Biochemist: Our starting design is a 63-residue minibinder: GDEEIDEILEMIIERLRLELEILREKMRKNGFSKEDDERIDFVLNLLQMIHRELDRRKEERKQ

Its target is a bacterial 4-hydroxy-4-methyl-2-oxoglutarate aldolase: MFKTTDLYDKYLESLQVAAPVFRDFGGRQRFSGQIVTLKAFEDNSFLKAAFETDGRGKVLVVDSGASLRCAMMGDVMAALGASNGWEGVVINGCIRDSADVAKVNLGVKALATTPRKTIKRNQGVRDIPLSFAGVQFNPGDYMYADEDGIVLSKTKIVE

Predicted starting complex, target first:
């Protein structure tokens, strides 16, 4: 079982280290996987579509523009992702239903909580590099997350 | 009339969706571009504004 501190000590500057802006909300504190990306503002249609697919070994990274206005995900969406094998999700934005999200076997990092939901209008962009929290999340790269944060690697560094 | 304006706004939405796909393919092929990323953000925000205007117009007609 990896620790992000051990990974950083071993791989140093070959890793990107995300700025410590996220809180942990999921029932899985330590998670890793191959990065799948999307960008969507106030619309979780693409998040739902991604979570409906096979997520084994994958982490979903969602850039919602750091919006504090609405929640991209609640407990039902989190359960959907977990049921399809997703390791976790990182949201540059908010979630809701946090007490219930904490019971789902899914890694969840997000900025905050808010009770307002999105409206589904099928808007978003998949599978592009994302830039937030001082790092670049590239589709197909690897992410490793625990209580101390997130490190990103171009190659798989934990089996 | 009002339906004609809504139709125009819907057409603009579809053209903006096409622009997003072009930008997506450009970034997938060429890697991260700050200019393209900012354009994507702009288009996504514009789409939200147009959808809000369509909702406002539909609600206004109910009154």
């Amino acid at each position: 079982m990896f620790k992000t501190t051990d990974l950083y000590d071993k791989y140093l500057e070959s890793l990107q280290v995300a700025a410590p802006v996220f809180r942990d909300f999921g029932g899985r504190q330590r998670f890793s996987g191959q990065i799948v990306t999307l960008k969507a503002f106030e619309d979780n249609s693409f998040l739902k579509a991604a979570f409906e697919t096979d997520g084994r070994g994958k982490v979903l990274v969602v850039d919602s523009g750091a919006s504090l206005r609405c929640a991209m995900m609640g407990d039902v969406m989190a359960a959907l992702g977990a049921s399809n094998g997703w390791e976790g999700v990182v949201i540059n934005g908010c979630i809701r239903d946090s007490a219930d999200v904490a019971k789902v076997n899914l890694g969840v990092k997000a900025l905050a909580t808010t009770p307002r939901k999105t409206i589904k209008r099928n808007q978003g962009v998949r599978d592009i590099p994302l830039s937030f929290a001082g790092v670049q999340f590239n589709p197909g790269d690897y992410m490793y997350a625990d209580e101390d944060g997130i490190v990103l690697s171009k190659t798989k560094i934990v089996e | 009339g009002d339906e004609e304006i809504d139709e125009i706004l819907e057409m603009i939405i579809e053209r903006l969706r096409l622009e997003l796909e072009i930008l997506r393919e450009k970034m997938r092929k060429n890697g991260f571009s700050k200019e393209d990323d900012e354009r994507i953000d702009f288009v996504l925000n514009l789409l939200q504004m147009i959808h809000r205007e369509l909702d406002r117009r539909k609600e206004e007609r109910k009154q």

How does the binder sit?

Structural biologist: The structures and outcomes here are all computed estimates, with nothing measured. Two helices lie against the target's strands and loops. On helix 1, binder Leu20, Arg24 and Met27 follow the target loop from Val125 to Pro129, and Phe32, in the binder's connecting loop, rests on target Pro129, Ser131 and Gln136. Helix 2 faces target Lys39, Phe41, Glu42, Arg121 and Gln123.

Biochemist: What does the binder mutation p.Arg24Ile do in helix 1?

Structural biologist: The modelled interaction gets weaker. Arginine lies across target Val125 and Ile128, hydrogen bonds to the Arg126 backbone and forms a salt bridge with Asp127. Isoleucine keeps only the Val125 contact. Binder Arg28 picks up backbone hydrogen bonds to that loop, but apparently cannot make up for losing the long, positive side chain. The starting design remains the running best.

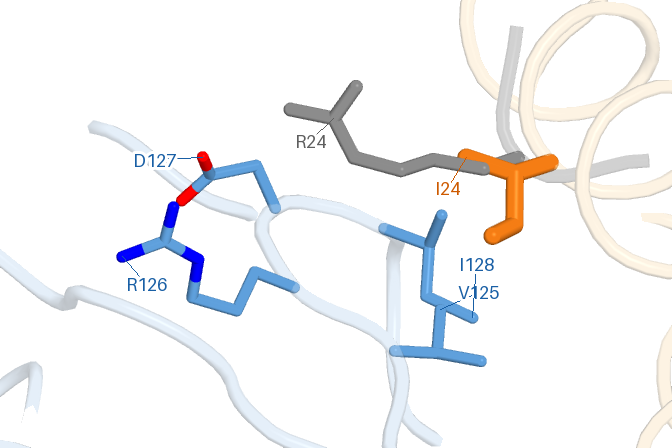
Binder p.Arg24Ile, with the old side chain gray and the new one orange, beside target Val125 to Ile128 in blue. Each close-up shows one of several predicted models, with close polar atoms joined by dashes; the description keeps to bonds found in a majority of the models.

Biochemist: And p.Phe32Asn in the loop, with p.Asp37Gln and p.Leu44Asp in helix 2?

Structural biologist: That step is predicted to be severely damaging, and the binder can no longer be placed reliably. It removes the ring on target Pro129, a salt bridge to Lys39 and a leucine against Lys39 and Phe41. Lost hydrophobic packing is a plausible cause, though no single mutation can be blamed.

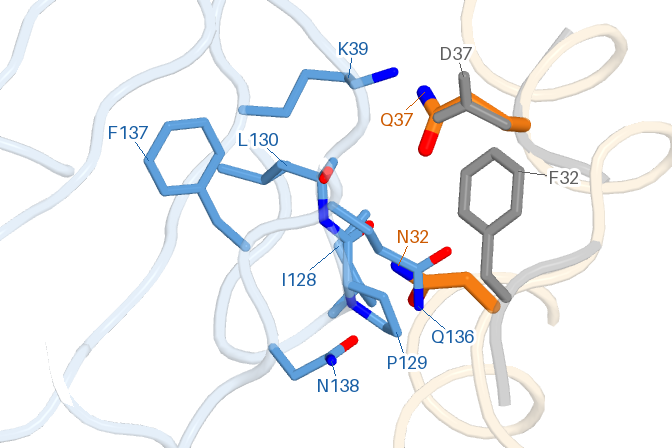
Binder p.Phe32Asn and p.Asp37Gln, overlaid on the earlier pose, near target Lys39, Pro129 and Gln136.

Biochemist: What about p.Glu10Arg in helix 1, plus p.Gln48Lys and p.His51Tyr in helix 2?

Structural biologist: Together they are predicted to be neutral, and are not kept. Position 10 makes no lasting target contact. The lysine trades a hydrogen bond to the target Phe41 backbone for a salt bridge with Glu42, while tyrosine preserves histidine's contacts with target Arg121 and Gln123. These look like roughly even exchanges.

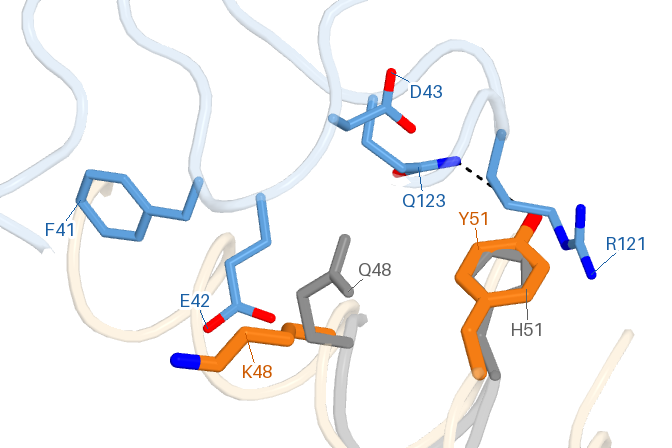
Binder p.Gln48Lys and p.His51Tyr with target Phe41, Glu42, Arg121 and Gln123.

Biochemist: How do p.Arg17Trp and p.Arg28Met in helix 1 fare with p.Arg52Leu in helix 2?

Structural biologist: The modelled interaction gets much weaker, leaving no dependable arrangement. In the running best, binder Arg17 hydrogen bonds to target Gln123 and the Arg121 backbone, binder Arg28 only grazes the target, and binder Arg52 pairs with target Glu42. Hydrophobic replacements may suit these polar surroundings poorly, but their effects cannot be separated.

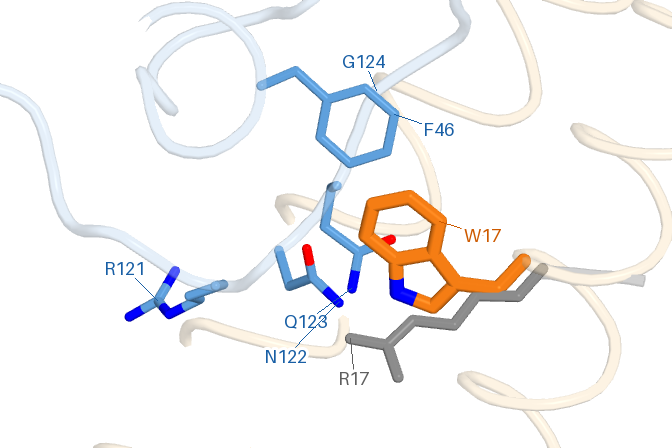
Binder p.Arg17Trp, overlaid on the earlier pose, near target Arg121 to Gly124.

Biochemist: And p.Arg52Asp alone?

Structural biologist: It is predicted to be beneficial. Although arginine pairs with target Glu42, it also sits near the positive target Arg69. Aspartate instead forms a salt bridge with target Arg121, so reversing the charge probably relieves repulsion while still providing an ion pair. This becomes the running best, and the mutation carries forward.

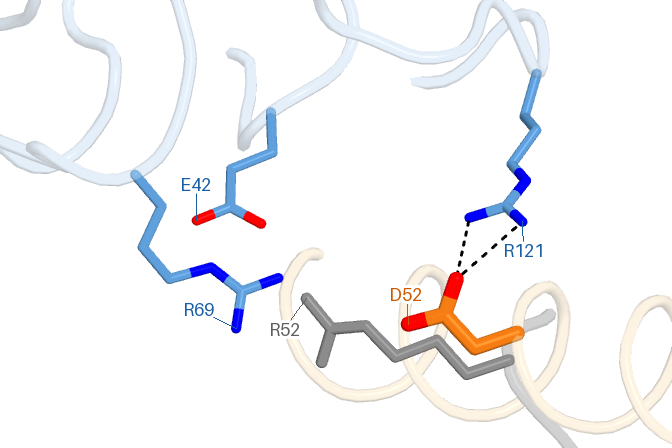
Binder p.Arg52Asp among target Glu42, Arg69 and Arg121.

Biochemist: On that background, what about p.Leu20Lys and p.Met27Ser in helix 1, with p.Leu47Met in helix 2?

Structural biologist: They are predicted to be strongly deleterious. Lysine still touches target Val125 and adds a hydrogen bond to the Gly124 backbone, but brings charge to a hydrophobic spot. Serine keeps target Ile128 and loses Pro129, while methionine, like leucine, meets target Gln123. Poorer nonpolar coverage of the loop may explain the combined loss.

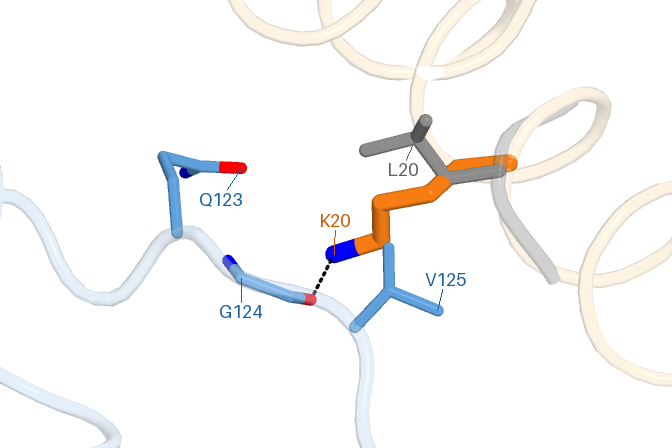
Binder p.Leu20Lys beside target Gln123, Gly124 and Val125.

Biochemist: What happens with p.His51Phe?

Structural biologist: The modelled interaction is essentially unchanged. Phenylalanine gives up histidine's hydrogen bond to target Gln123 but lies against both Gln123 and Arg121. A ring seems sufficient here, even without that bond. The running best keeps histidine.

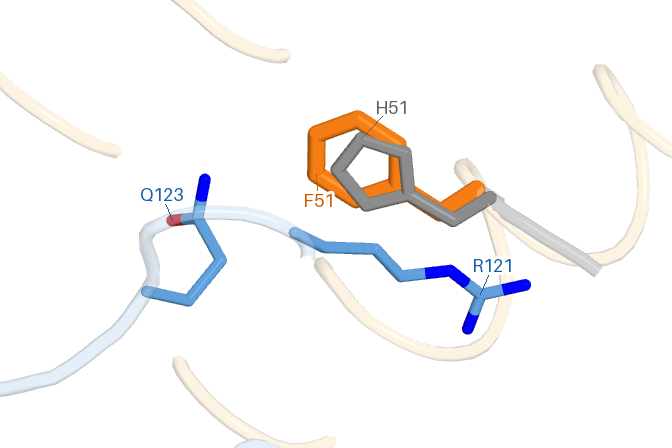
Binder p.His51Phe with target Arg121 and Gln123.

Biochemist: And p.Gln48Lys by itself?

Structural biologist: It is predicted to be tolerated, without a gain, so it is left behind. In the running best, glutamine hydrogen bonds to the target Glu42 backbone. Lysine leans on Glu42 but approaches target Arg69, so the mixed charges here may offer it no net benefit.

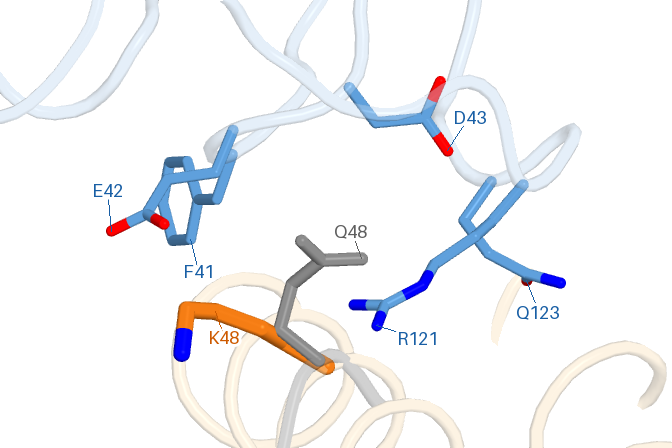
Binder p.Gln48Lys near target Phe41, Glu42 and Asp43.

Biochemist: Suppose p.Gln48Lys comes with p.Arg24Lys and, in helix 2, p.Asn45Gln?

Structural biologist: That step is predicted to be neutral and is not retained. Binder Lys24 keeps the packing on target Val125 and Ile128 but loses arginine's hydrogen bond and salt bridge, so those seem dispensable in this combination. Binder Gln45 touches target Phe41 as asparagine does, and binder Lys48 pairs with target Glu42 while nearing the positive Arg121.

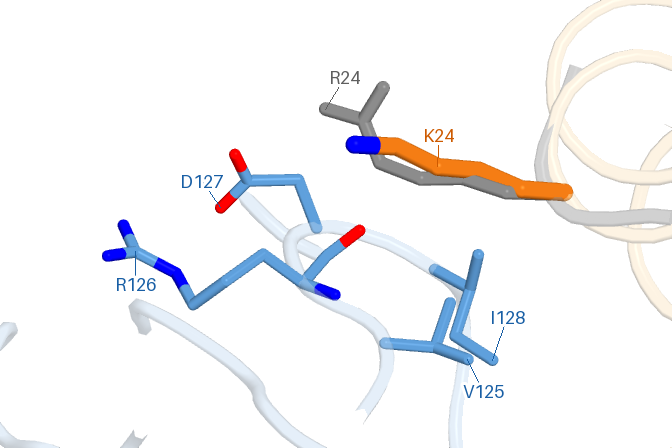
Binder p.Arg24Lys alongside target Val125 to Ile128.

Biochemist: What does p.Leu44Arg do?

Structural biologist: It is predicted to be highly damaging, with no trustworthy placement of the binder. In the running best, this helix 2 leucine nestles against target Lys39 and Ala40. A longer, positive side chain probably fits badly beside that lysine. The earlier combination containing aspartate here is also consistent with a need for an uncharged residue.

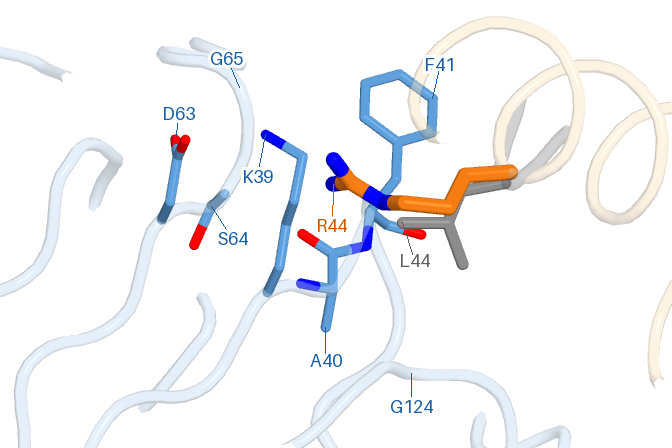
Binder p.Leu44Arg, overlaid on the earlier pose, near target Lys39, Ala40 and Phe41.

Biochemist: And p.Arg57Asn, further along helix 2?

Structural biologist: The modelled interaction stays about the same. Neither side chain steadily engages the target, which likely explains the indifference, and arginine stays.

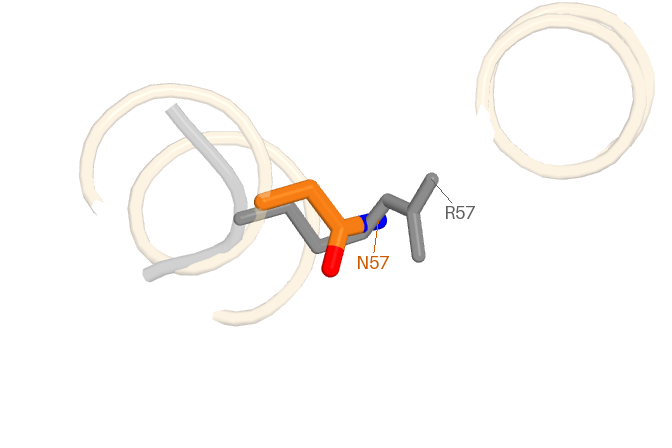
Binder p.Arg57Asn, with no target residue close enough to draw.

Biochemist: How about p.Leu20Asn, p.Arg24Phe and p.Phe32Ile together?

Structural biologist: The modelled interaction gets far weaker, and the binder's position becomes uncertain. The original residues cover target Val125, Asp127, Ile128 and Pro129, extending to the adjoining strands. Changing their polarity and shape at once may undo that whole grip, though each mutation's share is unknown.

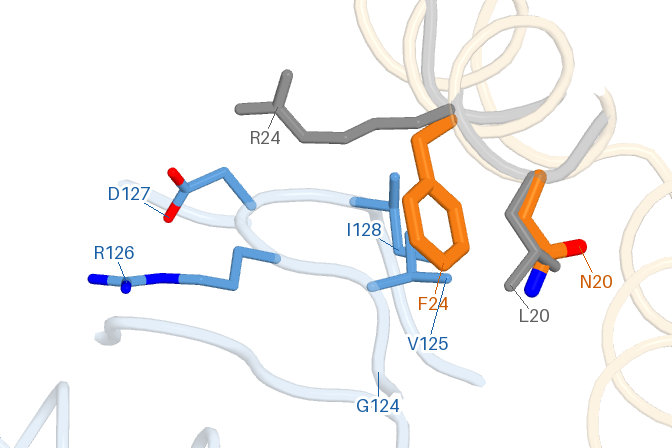
Binder p.Arg24Phe and p.Leu20Asn, overlaid on the earlier pose, beside target Gly124 to Ile128.

Biochemist: What of p.Asp41Met, p.Asn45Gln and p.His51Phe, all in helix 2?

Structural biologist: The set is predicted to be advantageous. Methionine replaces a salt bridge to target Lys39 with packing against Lys39, Phe41 and Gly65. Glutamine stays on target Phe41, phenylalanine meets target Arg121 and Gln123, and binder Ile40 gains contact with target Val125. Broader nonpolar contact may be the reason. The mutations at 45 and 51 appear in earlier neutral steps, but nothing isolates the methionine, so credit belongs to the set. All three join the running best.

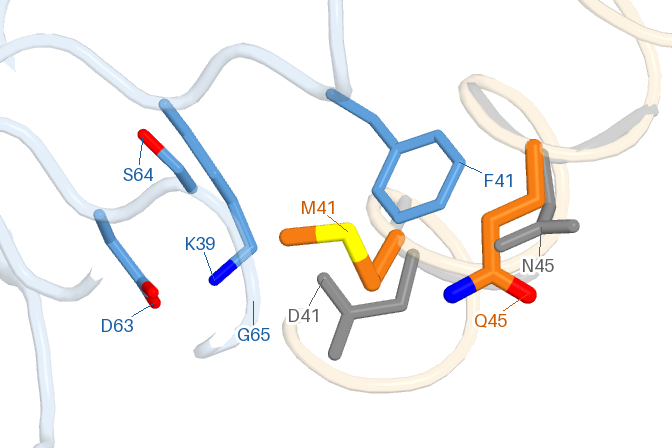
Binder p.Asp41Met and p.Asn45Gln with target Lys39, Phe41 and Gly65.

Biochemist: And p.Ile8Met in helix 1?

Structural biologist: It is predicted to be neutral. Neither isoleucine nor methionine has a consistent partner on the target, and the mutation is not adopted.

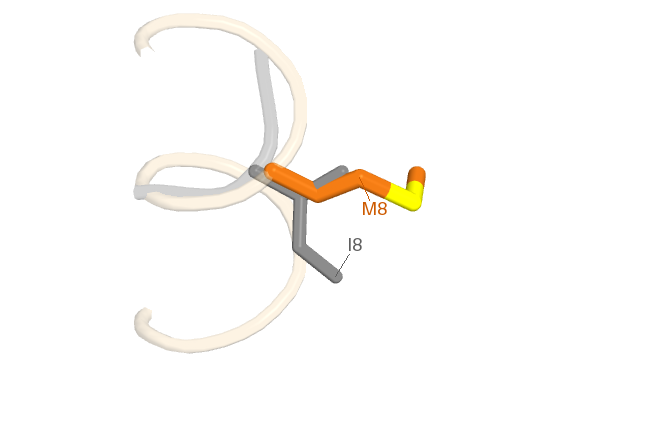
Binder p.Ile8Met, with no target residue near enough to show.

Biochemist: What if p.Arg24Lys comes with p.Glu38Arg and p.Leu46Arg in helix 2?

Structural biologist: That is predicted to be deleterious. Lysine again keeps the packing but loses the bonds to target Arg126 and Asp127, and binder Ile40 leaves target Val125. Positions 38 and 46 have no stable target contacts before or after. Since the same lysine is tolerated in another combination, the contacts do not fully explain this result.

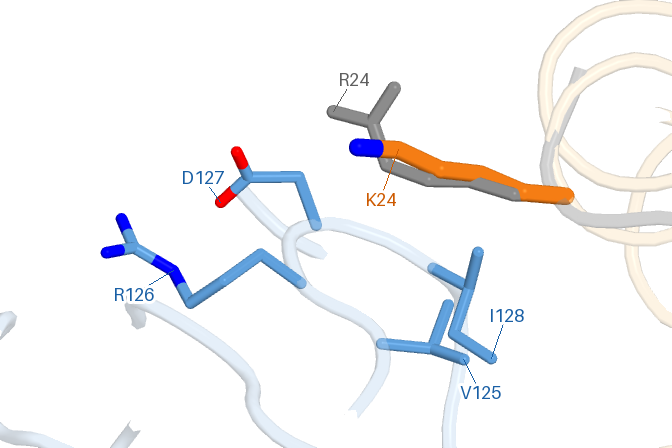
Binder p.Arg24Lys facing target Val125, Arg126, Asp127 and Ile128.

Biochemist: And p.Met27Ile, p.Leu47Gln and p.Gln48Trp?

Structural biologist: The modelled interaction gets weaker. Isoleucine retains target Pro129 but loses Ile128. Glutamine adds a hydrogen bond to target Gln123, and tryptophan covers target Phe41 and Glu42 while keeping the backbone bond. However, binder Asp52 loses its salt bridge to target Arg121, and binder Ile40 loses target Val125. Those losses may outweigh the additions, and the running best stands.

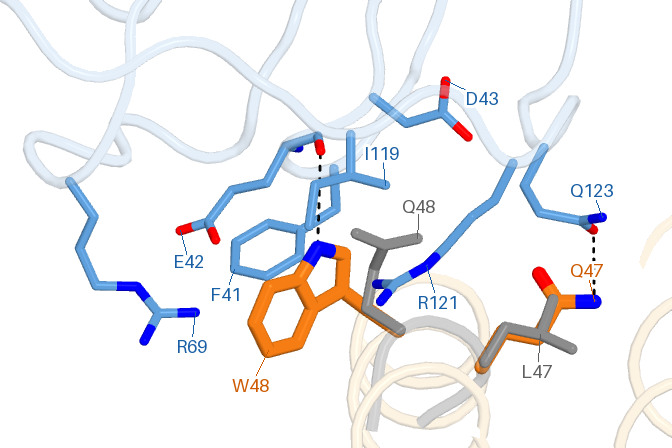
Binder p.Gln48Trp and p.Leu47Gln near target Phe41, Glu42, Arg121 and Gln123.

Biochemist: Which design is best overall?

Structural biologist: The one carrying p.Asp41Met, p.Asn45Gln, p.His51Phe and p.Arg52Asp. Its interface is confidently predicted, and its modelled interaction is stronger than the starting design's. Its sequence is: GDEEIDEILEMIIERLRLELEILREKMRKNGFSKEDDERIMFVLQLLQMIFDELDRRKEERKQ

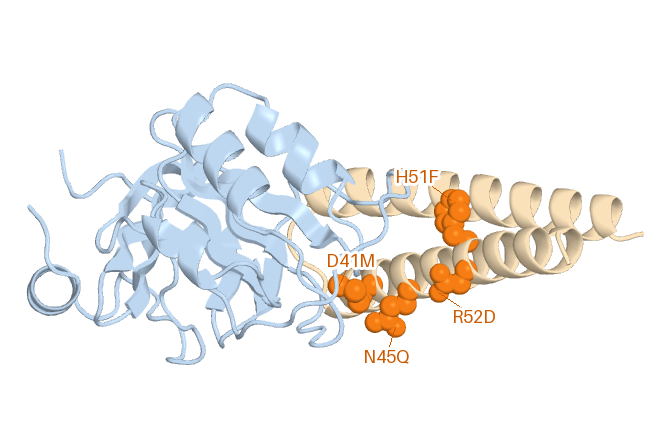
The whole final complex, with the target pale blue, the binder pale orange and side chains that differ from the start as orange spheres.

Biochemist: So what does this target want from a binder?

Structural biologist: The predictions favor hydrophobic packing bordered by well-matched charges. Along target Val125 to Pro129, they favor nonpolar binder Leu20, Met27 and Phe32, although that evidence comes from combined mutations. Binder position 24 suits a long, positive side chain, with arginine making the fullest contacts, while binder Arg17 supplies hydrogen bonds nearby.

On helix 2, they favor Leu44 against target Lys39 and Ala40, and binder Met41, Gln45 and Phe51 as a group. Position 51 accepts several aromatic rings, and position 52 prefers aspartate, which joins binder Asp55 in pairing with target Arg121.

They argue against charge at binder position 44, a short hydrophobic residue at 24, polar replacements across the nonpolar contacts, and adding bulk or hydrogen bonds at the expense of existing packing and salt bridges.